Mutating a minibinder against an HTH cro/C1-type domain-containing protein

The surface that the binder covers is a patch of helices and loops in the latter half of the target, with hydrophobic side chains, exposed backbone and several charged groups. The target is an HTH cro/C1-type domain-containing protein from Verrucomicrobiota, and the sequence here may be just one domain of it. All structures and effects on binding are computational predictions, and none has been measured in an experiment.

Target sequence: MNPEAFKTFIIKKKGFIPEPQTLGEHLRNRRLVLGLRQEDVAEQFGTLREVYERWERDEREPVVSEWPGILSFLGYYPAPEKSVADLVLKARRCQGADQKRLANSIGVIHQQLRRWEHGSEIPDQNAMHCLVRMARLPGACP

Starting binder, 64 residues: QTEAEIIENFRENLHELQQYLRDLEERGADPEEIAEAKKEIKNFTQSFPIYLKVLREVLAEEAQ

Modelled complex:
Amino acid sequence: MNPEAFKTFIIKKKGFIPEPQTLGEHLRNRRLVLGLRQEDVAEQFGTLREVYERWERDEREPVVSEWPGILSFLGYYPAPEKSVADLVLKARRCQGADQKRLANSIGVIHQQLRRWEHGSEIPDQNAMHCLVRMARLPGACP
Amino acid sequence: QTEAEIIENFRENLHELQQYLRDLEERGADPEEIAEAKKEIKNFTQSFPIYLKVLREVLAEEAQ
């Protein structure tokens, strides 16, 4: 059995989900691929094993400030990227910032950024440039 | 994620929004729901060219 086939076999036996749909499923898959225990990942995040376990079971959503660590652990963005509204949320998660803090960083008021995130208003070109840059994961480029 | 993948994802979402609007109109939904769906499609359609232009600029900057 070649190494790649062995990894696929082990992942399937340990509750790996081939097409993950939730953050918890993405986290569990990544942990299993790395051969880590839940306590190992929790230590990396600086949190309790029980808190991390609840993320894997989708019993609790991480707060926005916890997202940069999650993205660093995954190495990819585990959520939709189908709209400019999705871009705004991704930028907040990459920056670990709530709407108010991200709005201040761009130089707009909180309500305007909220409307962008809901899709009821569009950012201008300067704001879009900030959002695209803030939504780039470290090491995502070739 | 490549530029082509980003374009395809946006096209798929536009298709979904347009289908949702057609479903609302066929069912005779509340006028406010129909107006909101039309506004979402308009905003999506207007924002995408700006996003693509900016994305290309940022990617070019990172390549330097």
């Amino acid at each position: 059995m070649n190494p790649e086939a062995f990894k696929t076999f082990i992942i399937k036996k340990k509750g790996f989900i081939p097409e993950p749909q939730t953050l918890g499923e993405h986290l569990r898959n990544r942990r299993l691929v790395l051969g880590l225990r839940q306590e190992d990942v929790a230590e990396q995040f600086g949190t309790l094993r029980e808190v991390y376990e609840r993320w894997e079971r989708d019993e609790r959503e991480p707060v926005v400030s916890e997202w940069p660590g999650i993205l660093s652990f995954l190495g990819y963005y585990p959520a939709p990227e189908k709209s400019v509204a999705d871009l705004v949320l991704k930028a907040r998660r990459c920056q670990g910032a709530d709407q108010k803090r991200l709005a201040n960083s761009i130089g707009v008021i909180h309500q305007q950024l909220r409307r962008w995130e809901h899709g009821s208003e569009i950012p201008d070109q300067n704001a879009m440039h900030c959002l695209v840059r803030m939504a780039r994961l470290p090491g995502a480029c070739p | 994620q490549t530029e082509a993948e980003i374009i395809e994802n946006f096209r798929e979402n536009l298709h979904e929004l347009q289908q949702y609007l057609r479903d609302l109109e066929e069912r005779g939904a509340d006028p406010e729901e129909i107006a909101e769906a039309k506004k979402e499609i308009k905003n999506f359609t207007q924002s995408f060219p700006i996003y693509l232009k900016v994305l290309r600029e940022v990617l070019a900057e990172e390549a330097q």

The binder's second helix runs from the target's G119 to I122 loop, past V84, L87 and M128, and on to H129, V132, R133 and R136. Its first helix lies beside the target's K82 and S83. Each variant is made from the running best, initially the starting design, and compared with it.

What does N to I at position 43, in the binder's second helix, do? It is expected to hurt. The binder's N43 hydrogen bonds to the backbone of the target's G119 and S120 and rests against I122. Isoleucine touches S120 and I122, but its side chain cannot hydrogen bond, which probably explains the loss. A new salt bridge between the binder's E61 and the target's R133 does not make up for it.

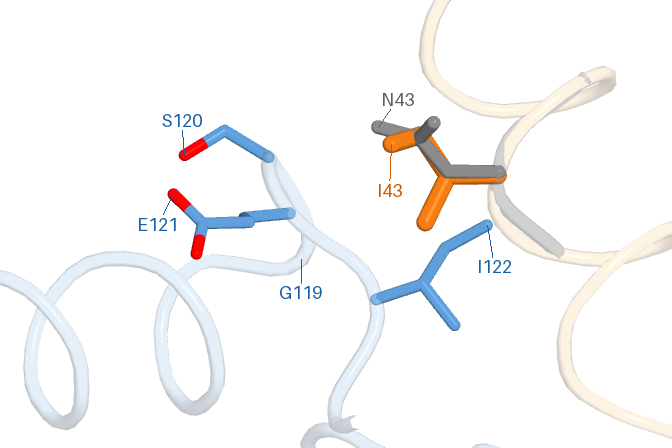
N to I at position 43 beside the target's G119 to I122, with the old side chain gray, the new one orange and target residues blue. Only one of the repeated predictions is pictured each time, with dashes for its possible hydrogen bonds; some don't hold up in repeat predictions, and the text doesn't count them.

How does N to W at position 9, in the first helix, fare? This variant is predicted to bind far worse. The binder's N9 lies against the target's K82, whereas with tryptophan the model finds no reliable placement for the binder. The large ring may be hard to accommodate, but there are no dependable contacts to confirm that.

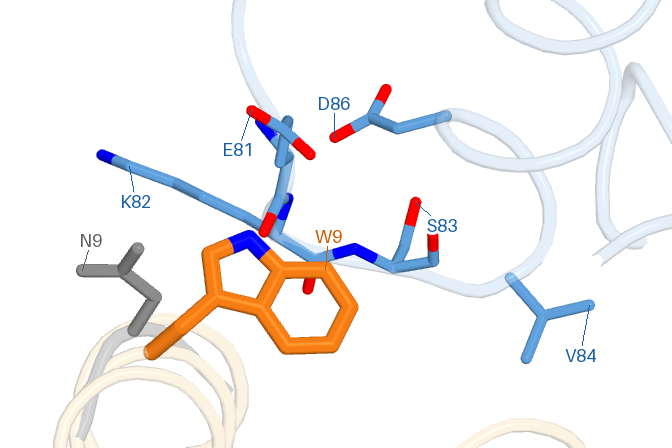
N to W at position 9, overlaid on the earlier design's pose near the target's E81 to V84 and D86.

And N to D at position 9? It comes out far behind in the prediction. Aspartate makes no lasting contact with the target, and the binder's F10 leaves K82 and S83 while its Y51 leaves V84. A negative charge might seem suited to K82, but the target's acidic E81 is also close. Since aspartate is nearly the size of asparagine, the neutral amide itself may matter here.

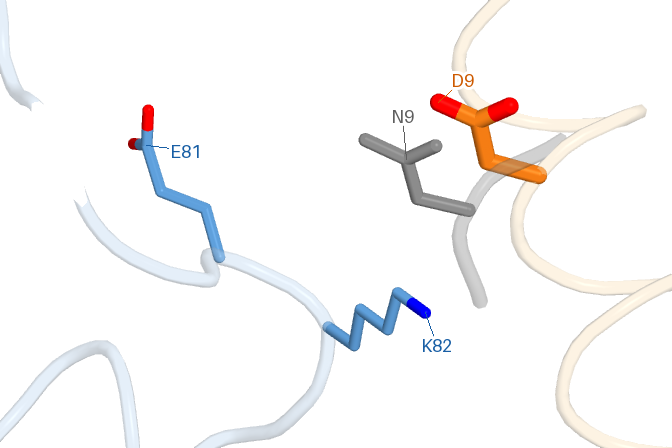
N to D at position 9, with the target's E81 and K82.

What follows from Q to M at position 1, at the binder's flexible tip? Predicted binding is about the same. Both side chains lie against the target's E81, and the distant salt bridge from the binder's E61 to R133 appears again without evident benefit. The starting design remains the running best.

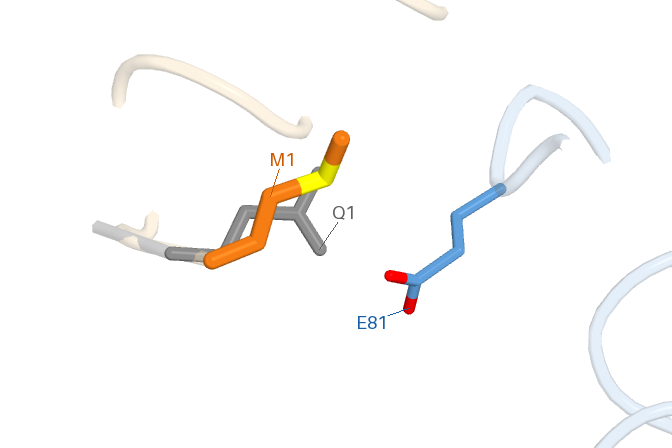
Q to M at position 1, next to the target's E81.

What happens with I to L at position 7, in the first helix, together with V to A at position 54, in the second? The pair is expected to help, and it becomes the running best. Neither residue at position 7 has a steady target contact, while A54 meets the target's M128, H129 and V132 just as valine does.

The smaller side chain may let the helix settle closer: the binder's I50 gains a backbone hydrogen bond to Q125, L55 reaches V132, and E57 hydrogen bonds to H129. Meanwhile its F10 loses K82 and S83, and N43 loses its bond to S120. Neither mutation is tried alone, so the credit cannot be divided.

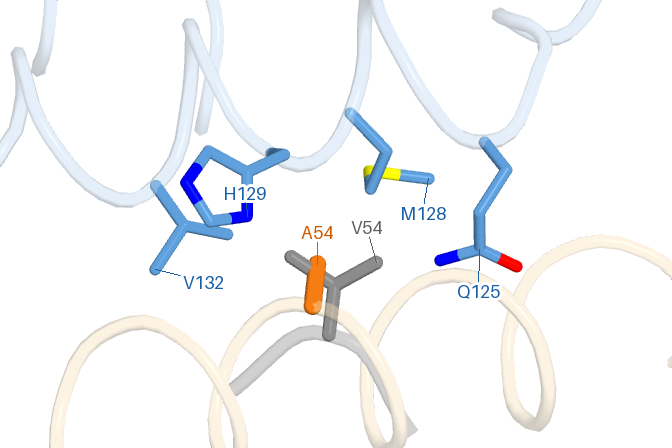
V to A at position 54, with the target's Q125, M128, H129 and V132.

What is the effect of L to Q at position 17, in the first helix? By the model, this variant is less likely to bind. Neither side chain holds a contact with the target, yet the binder's A54 slips off V132. Leucine may help hold the binder's own helices together, a job a polar amide would do less well, though the interface alone does not explain the result.

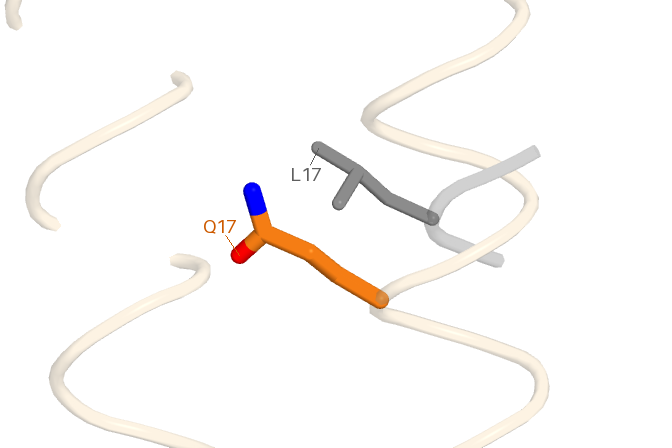
L to Q at position 17, with no target residue near enough to draw.

Where does N to W at position 13, in the first helix, combined with I to M at position 50, in the second, leave the design? It is about level in the prediction, and neither mutation is kept. The binder's W13 stays against the target's K82 and adds a hydrogen bond to its backbone. M50 retains isoleucine's contacts with Q125 and M128 and extends to D124. The added contacts bring no net gain, although opposing effects could be cancelling.

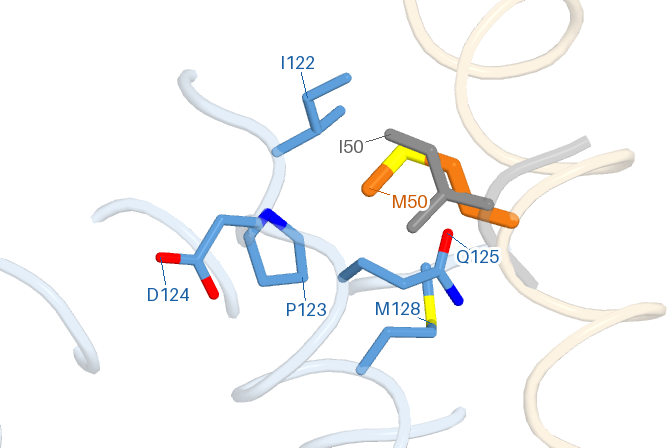
I to M at position 50, alongside the target's I122 to Q125 and M128.

How about N to G at position 13? This variant is predicted to bind better and takes over as the running best. Where asparagine leans on the target's K82, glycine only grazes it. The neighboring binder residue F10, however, now sits against K82, S83 and V84, while A54 and L55 lose touch with V132. Glycine usually costs a helix some stability, but removing the side chain here may give the phenyl ring room to approach the target.

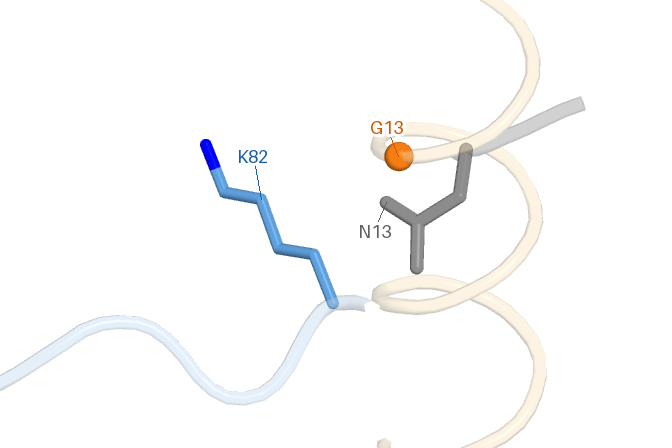
N to G at position 13, near the target's K82.

What does Y to W at position 51, in the middle of the second helix, bring? It comes out behind in the prediction. The binder's Y51 lies on the hydrophobic patch formed by the target's L87, M128 and V132. Tryptophan keeps L87 and M128, gives up V132 and spreads toward K82, S83 and V84. The binder's A54 regains V132, but F10 loses its hold on K82, S83 and V84, suggesting that the two rings compete for the same surface.

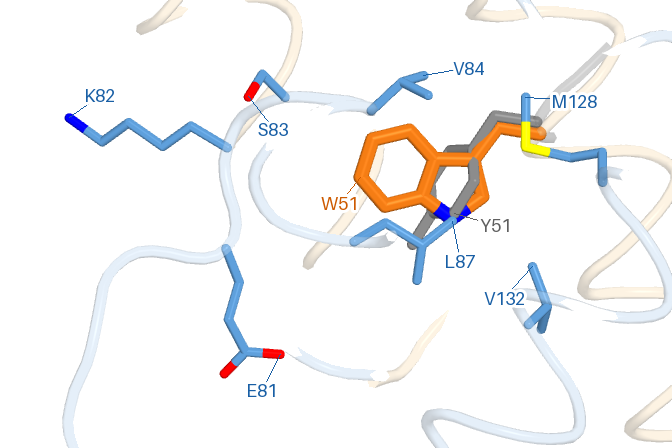
Y to W at position 51, among the target's K82 to V84, L87, M128 and V132.

What if F to H at position 10, in the first helix, accompanies Y to W at position 51? The model puts this pair roughly even with the running best, which stays in place. The binder's W51 again covers the target's K82 to V84, and H10 makes no steady contact. The binder's N9 now hydrogen bonds to the backbone of E81 and touches K82, and Q1 forms a backbone hydrogen bond to R136. E12 leaves K82, and N43 loses its bond to S120, which the running best has recovered.

Since W51 alone is expected to hurt, histidine appears to offset that cost, perhaps because a smaller, polar ring no longer competes with tryptophan.

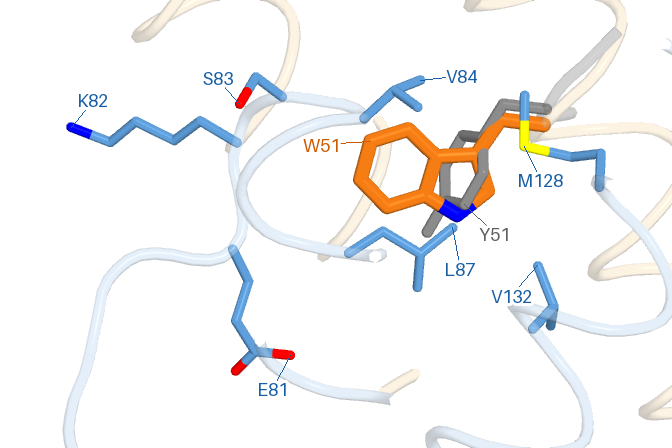
Y to W at position 51 in the variant that also carries H10, with the target's K82 to V84, L87, M128 and V132.

How does the design respond to F to Q at position 10 plus L to Q at position 59, late in the second helix? Predicted binding is much worse. Glutamine at position 10 loses phenylalanine's contacts with the target's K82, S83 and V84, and this time no W51 is there to cover them. The binder's L59 only brushes R136, and Q59 has no stable contact. Its E12 also loses a salt bridge with K82, and N43 its bond to S120. Removing either hydrophobic side chain could be responsible.

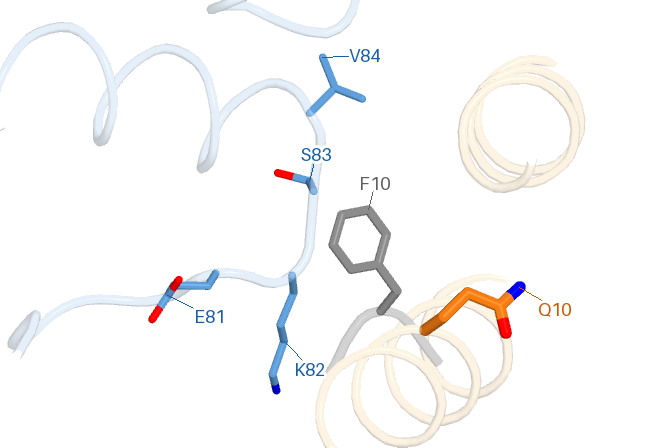
F to Q at position 10, beside the target's E81 to V84.

What comes of E to L at position 61, near the end of the second helix? It is expected to hurt severely. The binder's E61 hydrogen bonds to the target's H129, and with leucine the complex cannot be modeled in any trustworthy arrangement. A carboxylate plausibly suits this spot near H129 and the positive R133, where leucine offers neither charge nor hydrogen bonds.

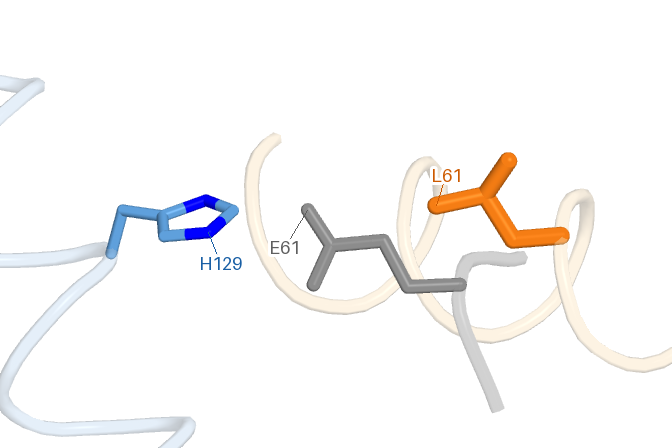
E to L at position 61, overlaid on the earlier design's pose at the target's H129.

What about N to F at position 43? By the model, this variant is far less likely to bind. Phenylalanine spreads along the target's G119, S120, E121 and I122 but forfeits asparagine's hydrogen bonds to the backbone, and the binder's F10 loses K82 and V84. As with isoleucine, this loop seems to need a polar partner more than hydrophobic coverage.

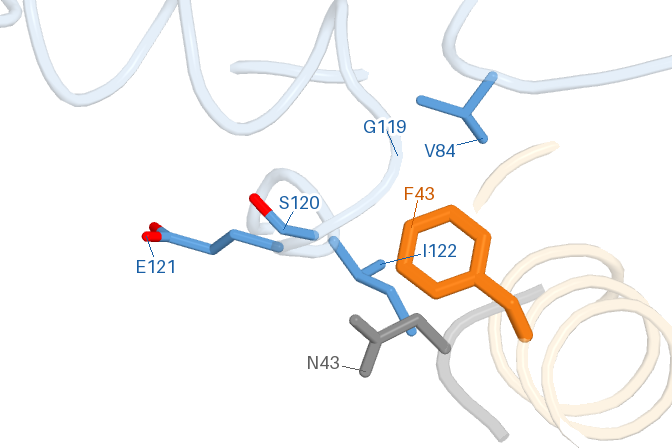
N to F at position 43, with the target's V84 and G119 to I122.

How does F to H at position 44, in the second helix, turn out? It comes out ahead in the prediction and is carried forward as the running best. The binder's F44 touches the target's K82 and S83. Histidine touches only S83, and the binder's S47 gains a contact with V84. A smaller, more polar ring may suit this polar loop and let the helix sit more snugly.

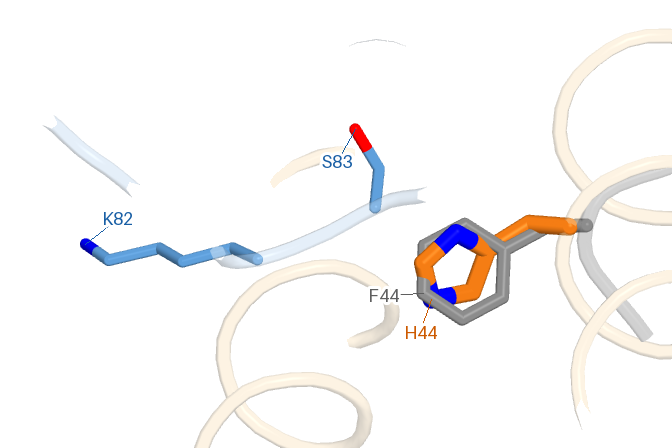
F to H at position 44, next to the target's K82 and S83.

What does K to R at position 53, in the second helix, do? It makes little difference to predicted binding and is not kept. Both side chains are long and positive, and both rest against the target's Q125, so arginine seems to add nothing that lysine lacks.

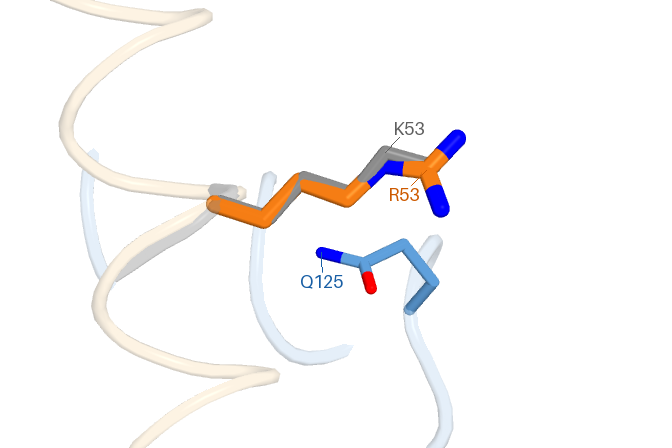
K to R at position 53, against the target's Q125.

And G to W at position 13 together with K to Q at position 53? The pair is predicted to bind worse. The binder's Q53 still meets the target's Q125, and W13 lies against K82, which glycine scarcely reaches. But the binder's F10 loses K82, S83 and V84. This fits the idea that a side chain at position 13 keeps F10 away, although the lost charge at position 53 may contribute too.

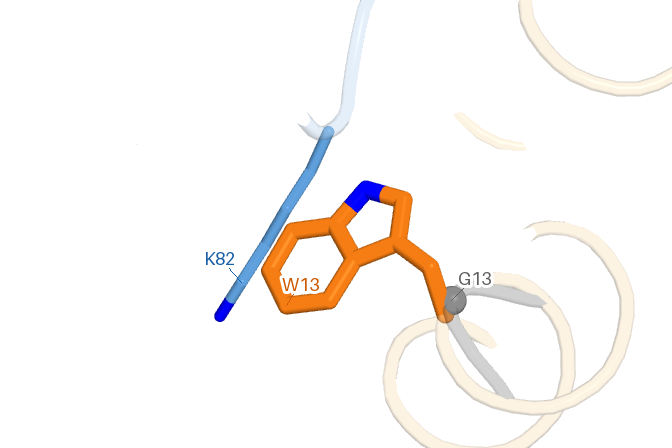
G to W at position 13 near the target's K82, with the old binder overlaid on the new pose.

The best design overall carries I to L at position 7, N to G at position 13, F to H at position 44 and V to A at position 54. It is predicted to bind far better than the starting design, and its interface is modeled with confidence.

Final binder: QTEAEILENFREGLHELQQYLRDLEERGADPEEIAEAKKEIKNHTQSFPIYLKALREVLAEEAQ

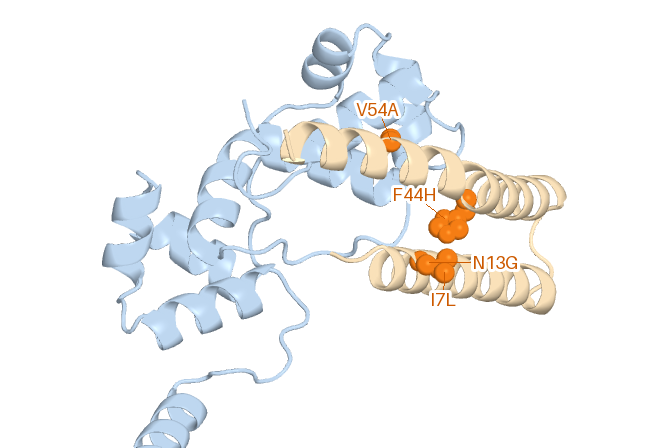
The whole final complex, with the target pale blue, the binder pale orange and side chains that differ from the start as orange spheres.

The predictions favor a binder whose second helix has a hydrophobic center with polar groups at both ends. In the center, the binder's I50, Y51, A54, L55 and V58 cover the target's L87, M128, H129 and V132. At one end, N43 supplies an amide for the backbone of G119 and S120. At the other, E61 hydrogen bonds to H129 and E62 forms a salt bridge with R136. From the first helix, F10 covers K82 to V84, while the acidic E12 and E16 pair with K82.

Smaller residues are favored at several binder positions: glycine at 13, histidine at 44 and, together with L7, alanine at 54. Positions 1 and 53 tolerate the swaps tried singly. The predictions argue against hydrophobic replacements at 43 or 61, tryptophan or aspartate at 9, glutamine at 17, glutamines at 10 and 59 together, and tryptophan at 51 while F10 is present.